# Side-chain replacements in a minibinder against a DUF4258 protein

The target is a bacterial DUF4258 domain-containing protein.

Target sequence: MLEPPGLRFIRAHVRAKRYRLTTHATTVRLERSITIPALERALLTGEIIERYPHDRPYPSCLVFGWLASGDPLHVVCSRGNIEPALRIVTLYEPEDALWGSDYKTRKVRK

Starting binder sequence: MDEFERRAEAYLADLDAFARRMGFSDANRAELIRRMREVMLDYGYFSPAEAEDTLARVLRYVNETSPNVRVTAEDRERLLEGLWAVS

Modelled complex:
Amino acid sequence: MLEPPGLRFIRAHVRAKRYRLTTHATTVRLERSITIPALERALLTGEIIERYPHDRPYPSCLVFGWLASGDPLHVVCSRGNIEPALRIVTLYEPEDALWGSDYKTRKVRK
Amino acid sequence: MDEFERRAEAYLADLDAFARRMGFSDANRAELIRRMREVMLDYGYFSPAEAEDTLARVLRYVNETSPNVRVTAEDRERLLEGLWAVS
């Protein structure tokens, strides 16, 4: 039974270059002009802010990190059972309507 | 069509009905459905987190550009709850 990737797992695989971007993640990365070193820095210095054990096809988590511009970046990482086990599913700059000013805390409606 | 696909298509139909009820222009409604279909069905992975971000962006754009449309935070939260239920 696979669990969402943990931070130690993510960082070890990023340092070892043992990961792959999905086709969609590659498209978004290029559209946003995010270099591989910038993506890796965000993953190596970021933190897991949510876990999604039920994501399809594999469990995933949400990593928050910073771009060199000072813009926030959310990266969805999954852990599968096919090498390389770490996949970068997608990435985006978080929507202000959904996230507080720290980009880590969901706005809670009450 | 598998069960996940059926649930996603049902959600997209509900989203389309919501947009019609709220008075979205035909162009905005089509763009909303197009983007949400892509993020839910076309990428080979379903990330509810990315889908939420996409939905929130489109709803904000419509609120900002369509004076006859007002999607409230409560409306958005209800739509987001439905989105997570698809997975």
């Amino acid at each position: 039974m696979l669990e969402p990737p943990g931070l130690r797992f993510i960082r070890a695989h990023v340092r070892a270059k043992r990961y792959r971007l999905t086709t969609h993640a590659t498209t978004v990365r290029l559209e946003r002009s995010i270099t591989i070193p910038a993506l890796e820095r965000a993953l190596l210095t970021g933190e897991i802010i949510e876990r999604y054990p039920h994501d399809r096809p594999y469990p995933s988590c949400l990593v928050f990190g910073w771009l060199a511009s000072g813009d926030p970046l959310h990266v969805v990482c999954s852990r599968g059972n096919i090498e390389p086990a770490l996949r970068i599913v997608t990435l985006y700059e978080p929507e202000d309507a959904l996230w507080g000013s720290d980009y880590k805390t969901r706005k809670v409606r009450k | 069509m598998d069960e996940f696909e059926r649930r996603a298509e049902a959600y997209l139909a509900d989203l389309d009905a919501f947009a019609r009820r709220m008075g979205f222009s035909d162009a905005n409604r089509a763009e909303l459905i197009r983007r949400m279909r892509e993020v839910m069905l076309d990428y080979g992975y379903f990330s509810p987190a990315e889908a939420e971000d996409t939905l929130a962006r489109v709803l904000r754009y419509v609120n900002e550009t369509s004076p006859n449309v007002r999607v409230t935070a409560e409306d958005r939260e209800r739509l987001l709850e439905g989105l997570w239920a698809v997975s």

Every structure and binding outcome here is predicted by computation, not measured.

## 1. G44A and F46E

The starting binder is the first incumbent, the design to beat. G44A and F46E alter a loop where Gly44 grazes target Pro57 and Phe46 forms a backbone-to-backbone hydrogen bond with target Arg56. Predicted binding is far weaker, and the binder cannot be placed reliably on the target. The loop may need glycine's flexibility or a ring at position 46, but the paired replacements cannot be judged separately.

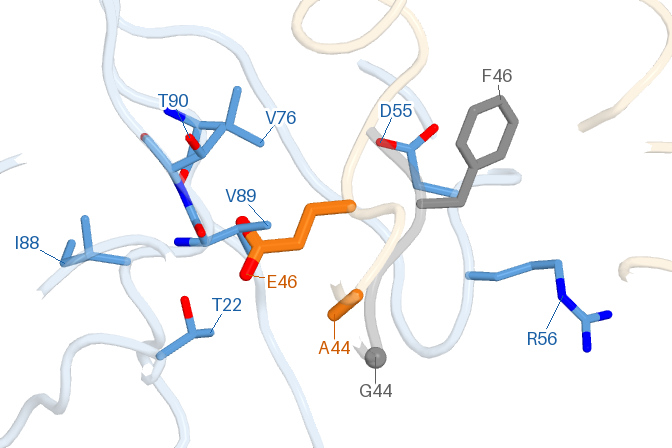
G44A and F46E laid onto the incumbent's pose near target Asp55, Arg56 and Val89, with old side chains gray, new ones orange and target residues blue. The close-ups each come from a single predicted structure, whose polar contacts are dashed; the text counts only contacts that most of the models share.

## 2. Y43G and S87Q

Y43G removes a ring that rests on target His24, while S87Q lengthens a terminal serine with no lasting target contact. The design scores far above the incumbent and takes its place. Gly43 loses the contact, but Gln87 lies against target His54 and hydrogen-bonds to its backbone and to target Asp55. This new attachment plausibly outweighs the lost ring.

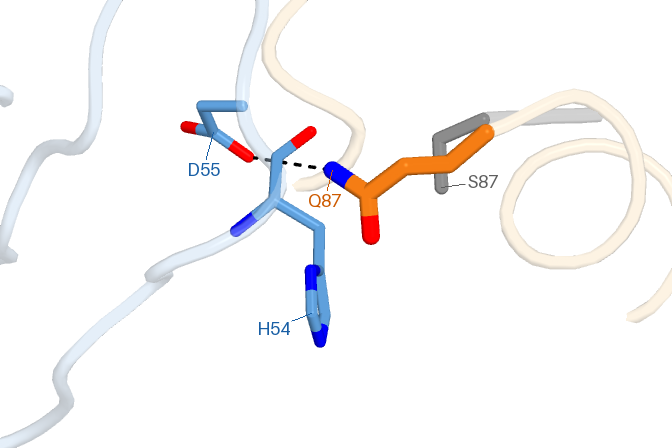
S87Q beside target His54 and Asp55.

## 3. F46W

F46W enlarges the residue whose backbone pairs with that of target Arg56. The replacement is predicted to be strongly deleterious and is dropped. Trp46 keeps the backbone bond and adds packing against that arginine, but binder Ser47 loses its hydrogen bond to target Asp55. The larger ring may disturb the loop, though the contacts do not fully explain so large a penalty.

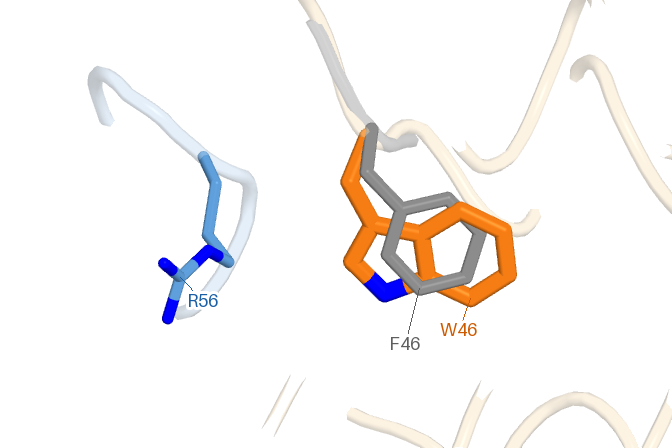
F46W beside target Arg56.

## 4. A49E

In the binder's third helix, A49E replaces a methyl group that sits against target Tyr52. This design is predicted to bind far worse, so Ala49 stays. No dependable bound arrangement emerges. Glutamate probably lacks room here, and burying its charge would mean giving up favorable contact with water.

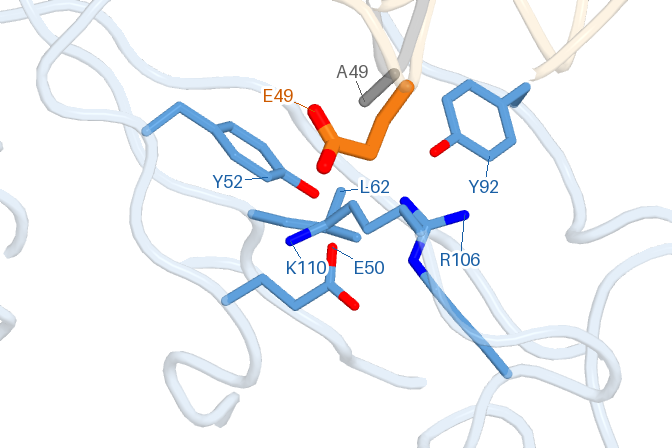
A49E laid onto the incumbent's pose near target Tyr52, Leu62 and Tyr92.

## 5. R76L and W84R

R76L and W84R change the binder's fourth helix, where Arg76 skims target Ala97 and Leu98, and Trp84 lies against target Tyr52 and Lys110. Predicted binding is weaker, and neither replacement is kept. Leu76 remains peripheral, while Arg84 trades the ring's packing for a position near target Arg106. Repulsion between these positive charges is a likely contributor.

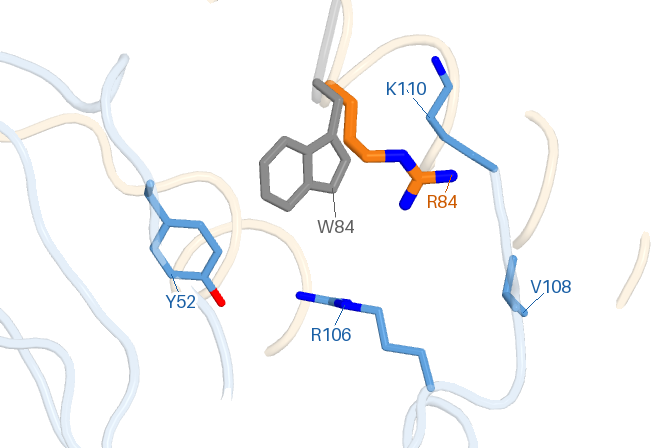
W84R with target Tyr52, Arg106, Val108 and Lys110.

## 6. P48M

P48M replaces a proline at the start of the third helix that only brushes target Asp55. The replacement is predicted to be beneficial and joins the incumbent. Met48 packs against target Tyr52, which binder Trp84 relinquishes, and its backbone hydrogen-bonds to target Asp55. Unlike proline, methionine offers a backbone NH and a long, flexible side chain, and both may help. Binder Ala49 also reaches target Leu62, and binder Glu52 gains a salt bridge to target Lys110.

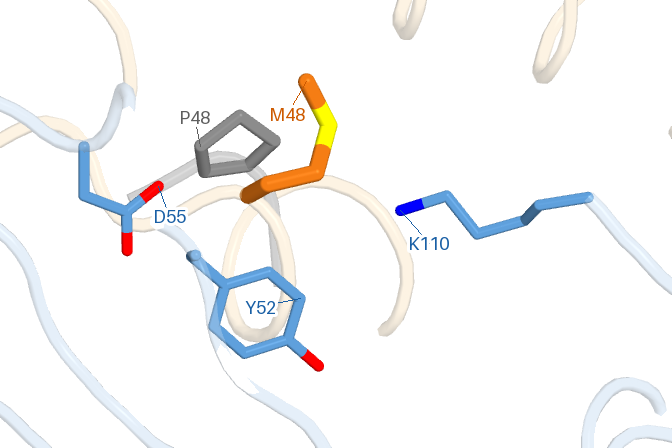
P48M with target Tyr52, Asp55 and Lys110.

## 7. G43Y

G43Y puts tyrosine back where glycine makes no steady contact. The design scores above the incumbent and succeeds it. Tyr43 again rests on target His24, and binder Tyr45 now touches that histidine too and hydrogen-bonds to the backbone of target Val89. The ring seems to help seat the loop, which suggests that the gain in design 2 comes from S87Q.

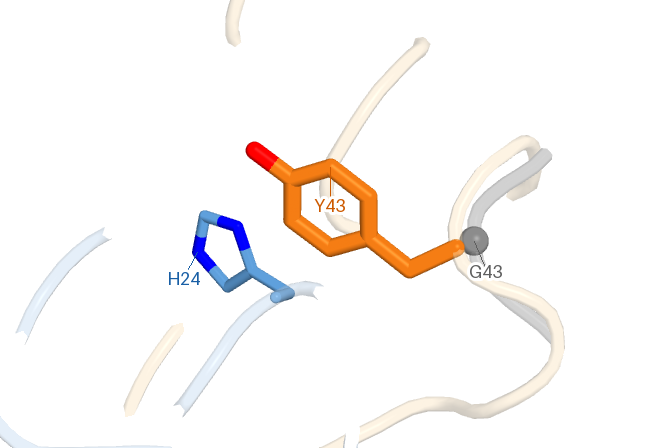
G43Y beside target His24.

## 8. Y45F and S47L

Y45F and S47L each remove a hydroxyl. Tyr45 contacts target Thr22, His24 and Val89, while Ser47 lightly touches target Asp55, Val76 and Thr90. Predicted binding is far weaker, and the incumbent stands. Phe45 lacks the hydrogen bond to target Val89 and shifts toward target Arg56 and Pro57, while both new side chains pack against the valine. The lost bond, crowding by leucine, or both could be responsible.

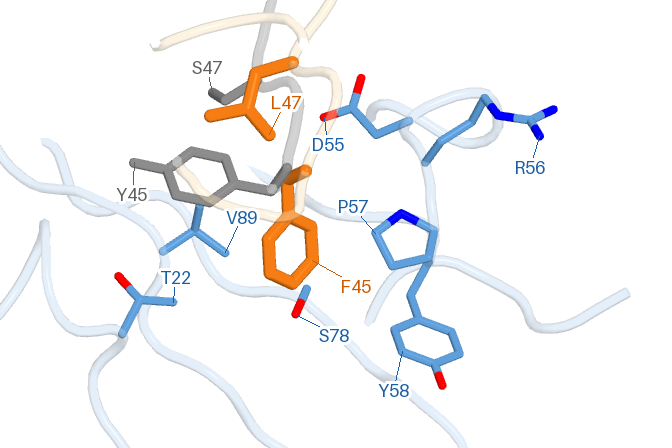
Y45F and S47L with target Thr22, Arg56, Pro57 and Val89.

## 9. M48N and R57Y

M48N makes the side chain against target Tyr52 shorter and polar. R57Y replaces an arginine that forms a salt bridge with target Glu95 and a hydrogen bond to the backbone of target Glu93. The design scores below the incumbent and is set aside. Asn48 keeps methionine's partners, whereas Tyr57 merely leans on target Glu95. The cost may lie in poorer hydrophobic packing at position 48 or lost polar bonds at 57.

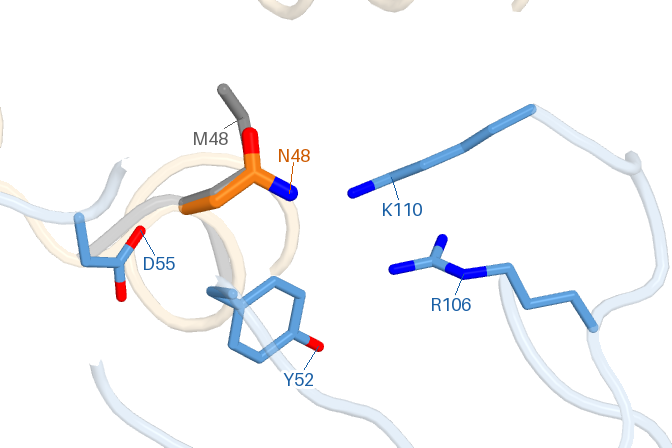
M48N with target Tyr52, Asp55, Arg106 and Lys110.

## 10. E50K and E52Q

E50K and E52Q replace two acids. Binder Glu50 hydrogen-bonds to target His24 and Thr90, and binder Glu52 forms salt bridges with target Arg106 and Lys110. The pair is predicted to be strongly deleterious, so both glutamates stay. Lys50 touches the same partners without hydrogen bonds, and Gln52 manages only a hydrogen bond to target Arg106. Carboxylates appear to suit these sites, though each one's share is unknown.

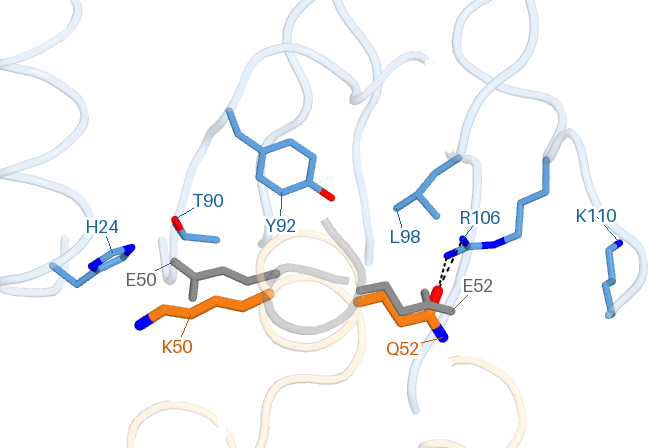
E50K and E52Q with target His24, Thr90, Arg106 and Lys110.

## 11. Y45K

Y45K puts a flexible, charged chain in place of the ring against target Thr22, His24 and Val89. The design is predicted to bind far worse and is discarded. Lys45 only grazes target Arg56, and binder Tyr43 loses target His24. As a lone replacement, this shows that Tyr45 matters, probably both filling its own site and positioning its neighbor.

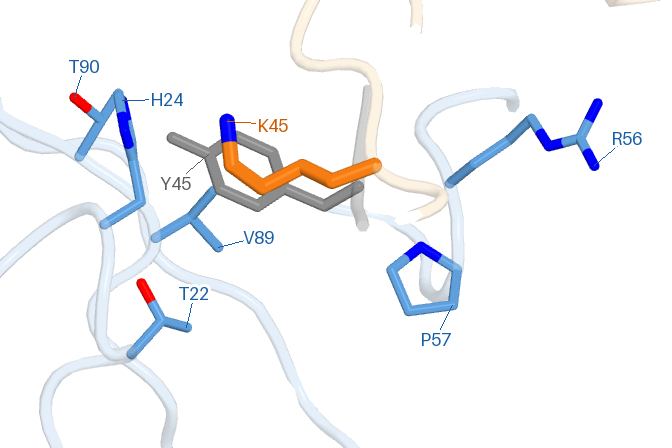
Y45K with target Thr22, His24, Arg56 and Val89.

## 12. F46H and R76Q

F46H changes the residue bonded to the backbone of target Arg56, and R76Q changes one at the edge of target Ala97 and Leu98. Predicted binding is essentially unchanged, and the incumbent remains. His46 preserves the backbone bond and Gln76 stays marginal, although nearby loop contacts rearrange. A backbone interaction can plausibly tolerate another ring of similar size.

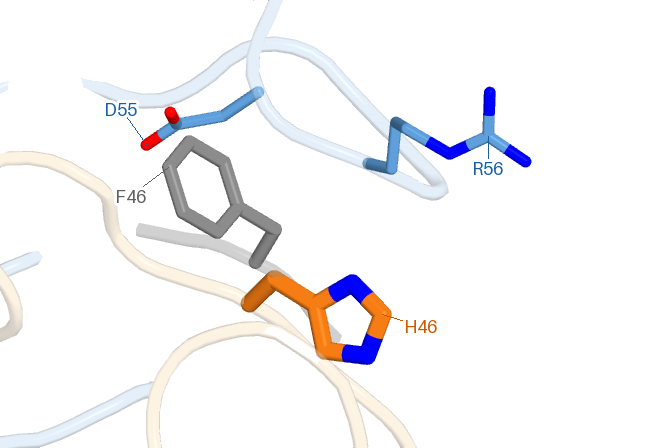
F46H beside target Asp55 and Arg56.

## 13. Q87D

Q87D shortens and charges the terminal side chain, where glutamine hydrogen-bonds to target His54 and Asp55. The replacement is predicted to be neutral and is not adopted. Asp87 loses those bonds but still lies against target His54, so packing may matter more here than the particular hydrogen bonds.

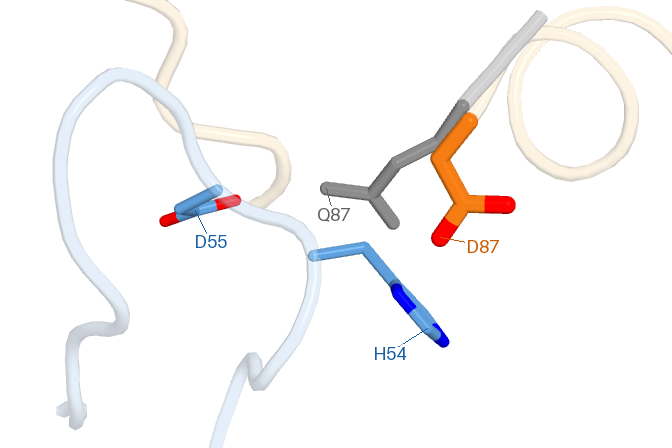
Q87D beside target His54 and Asp55.

## 14. A49Y and E50H

A49Y and E50H introduce adjacent rings. Binder Ala49 nestles against target Tyr52 and Leu62, and binder Glu50 bonds to target His24 and Thr90. The design scores far below the incumbent, which is retained. Tyr49 reaches further, to target His74, Val76, Thr90 and Trp99, but His50 lacks the bond to target Thr90, and binder Tyr45 loses its bond to target Val89. The added bulk may push the binder out of its seat, so more contacts need not mean a better fit.

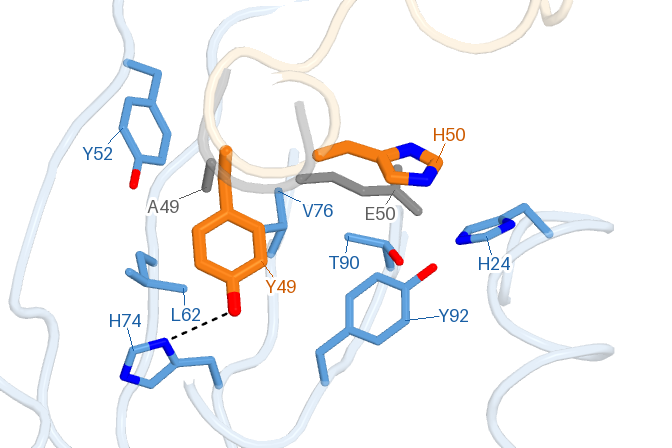
A49Y and E50H with target His24, Tyr52, Leu62, His74 and Thr90.

## 15. G44I and E52Y

G44I adds a branched side chain where glycine skims target Pro57, and E52Y replaces the acid paired with target Arg106 and Lys110. Predicted binding is weaker, and both are dropped. Ile44 makes little contact, while the binder's new Tyr52 lies against target Leu98 and Arg106 without salt bridges. Lost charge pairing or a strained loop could explain the decline.

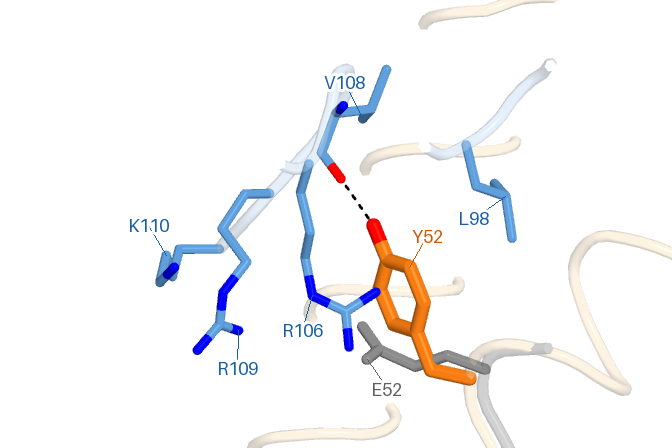
E52Y with target Leu98, Arg106 and Lys110.

## 16. D53N and E77F

D53N neutralizes an aspartate that touches target Tyr92 and bonds to the backbone of target Glu95. E77F replaces a glutamate resting on target Val108. Predicted to bind better, this design becomes the incumbent. Asn53 keeps the old contacts, adds packing against target Glu95 and hydrogen-bonds to the backbone of target Glu93. Phe77 still touches target Val108. Asparagine can donate a hydrogen bond where aspartate cannot, and it may also ease repulsion from target Glu95.

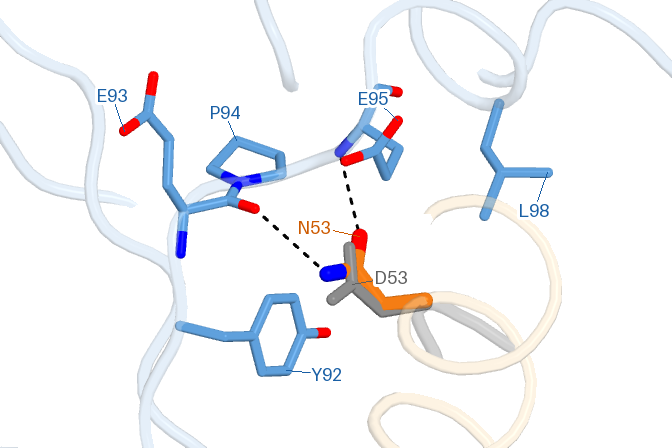
D53N with target Tyr92, Glu93, Pro94 and Glu95.

## 17. R76I

R76I replaces an arginine that now rests against target Ala97. The design scores about level with the incumbent, so Arg76 stays. Isoleucine only brushes target Ala97 and Leu98, while binder Leu80 gains contact with the latter. Position 76 seems to contribute little.

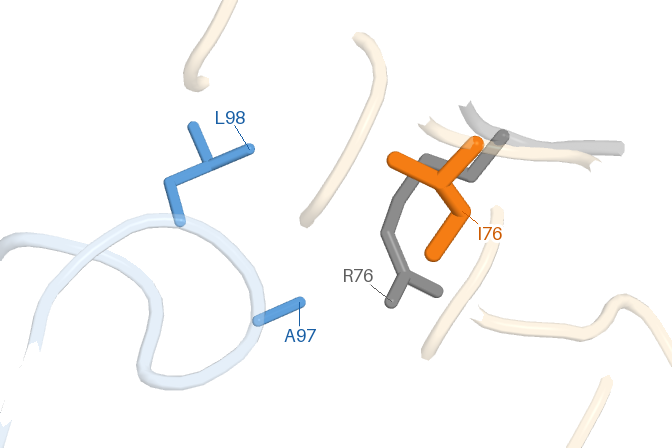
R76I beside target Ala97 and Leu98.

## 18. R57S

R57S shortens a side chain that packs against target Glu95 in the incumbent. The replacement is predicted to be neutral and is not carried forward. Ser57 still touches that glutamate and hydrogen-bonds to it. A positive charge seems dispensable here, perhaps because binder Arg60 already pairs with the same acid.

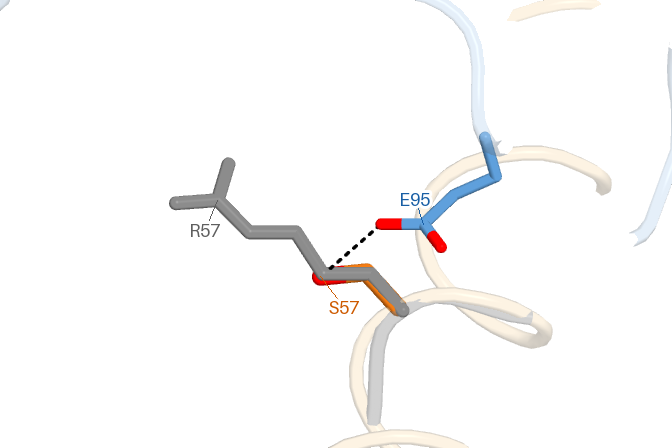
R57S beside target Glu95.

## 19. V58T and F77E

V58T alters a valine with no lasting target contact, and F77E restores glutamate where phenylalanine meets target Val108. Predicted binding is about the same, leaving the incumbent in place. Thr58 makes no steady contact either, and Glu77 still touches the target valine. This points to D53N as the likelier source of the gain in design 16, although V58T prevents a clean comparison.

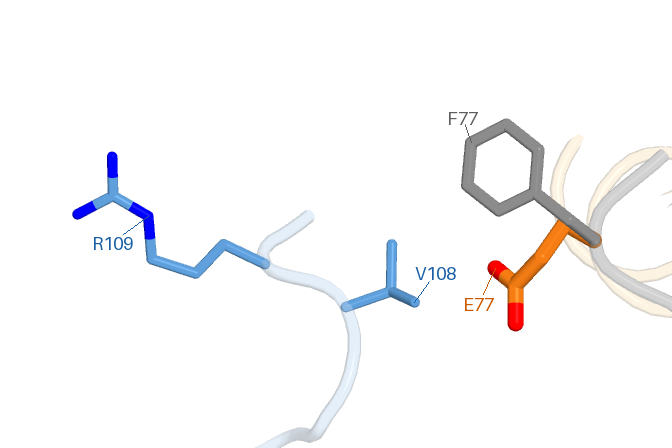
F77E beside target Val108 and Arg109.

## The best design and what the target wants

Design 16 is the best overall and is predicted to bind far better than the start. It carries P48M, D53N, E77F and S87Q, with the original Tyr43 restored.

Final binder sequence: MDEFERRAEAYLADLDAFARRMGFSDANRAELIRRMREVMLDYGYFSMAEAENTLARVLRYVNETSPNVRVTAEDRFRLLEGLWAVQ

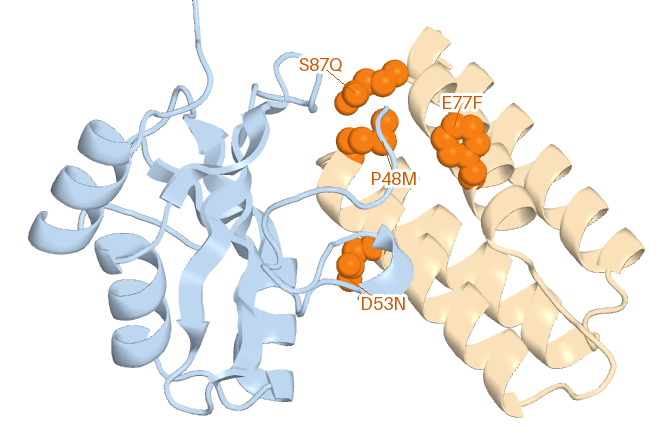
The final complex, with the target pale blue, the binder pale orange and side chains that differ from the start as orange spheres.

In the binder's loop, the predictions favor tyrosines at 43 and 45, which together cover target Thr22, His24 and Val89. Position 46 bonds to target Arg56 through its backbone and accepts phenylalanine or histidine. Gly44 and Ser47 are prudent to keep, although each is changed only alongside another residue.

Along the third helix, they favor methionine at 48 against target Tyr52 and a small alanine at 49 against target Tyr52 and Leu62. Paired replacements suggest glutamate at 50 for target His24 and Thr90, glutamate at 52 for target Arg106 and Lys110, and a neutral amide at 53 for the backbone of target Glu93 and Glu95. At the terminus, glutamine or aspartate at 87 can reach target His54. Binder positions 57, 76 and 77 allow some variation.

The predictions argue against tryptophan at 46, lysine at 45 and glutamate at 49. With less certainty, they also disfavor bulk at 49, loss of the acids at 50 and 52, and a positive charge at 84 beside target Arg106.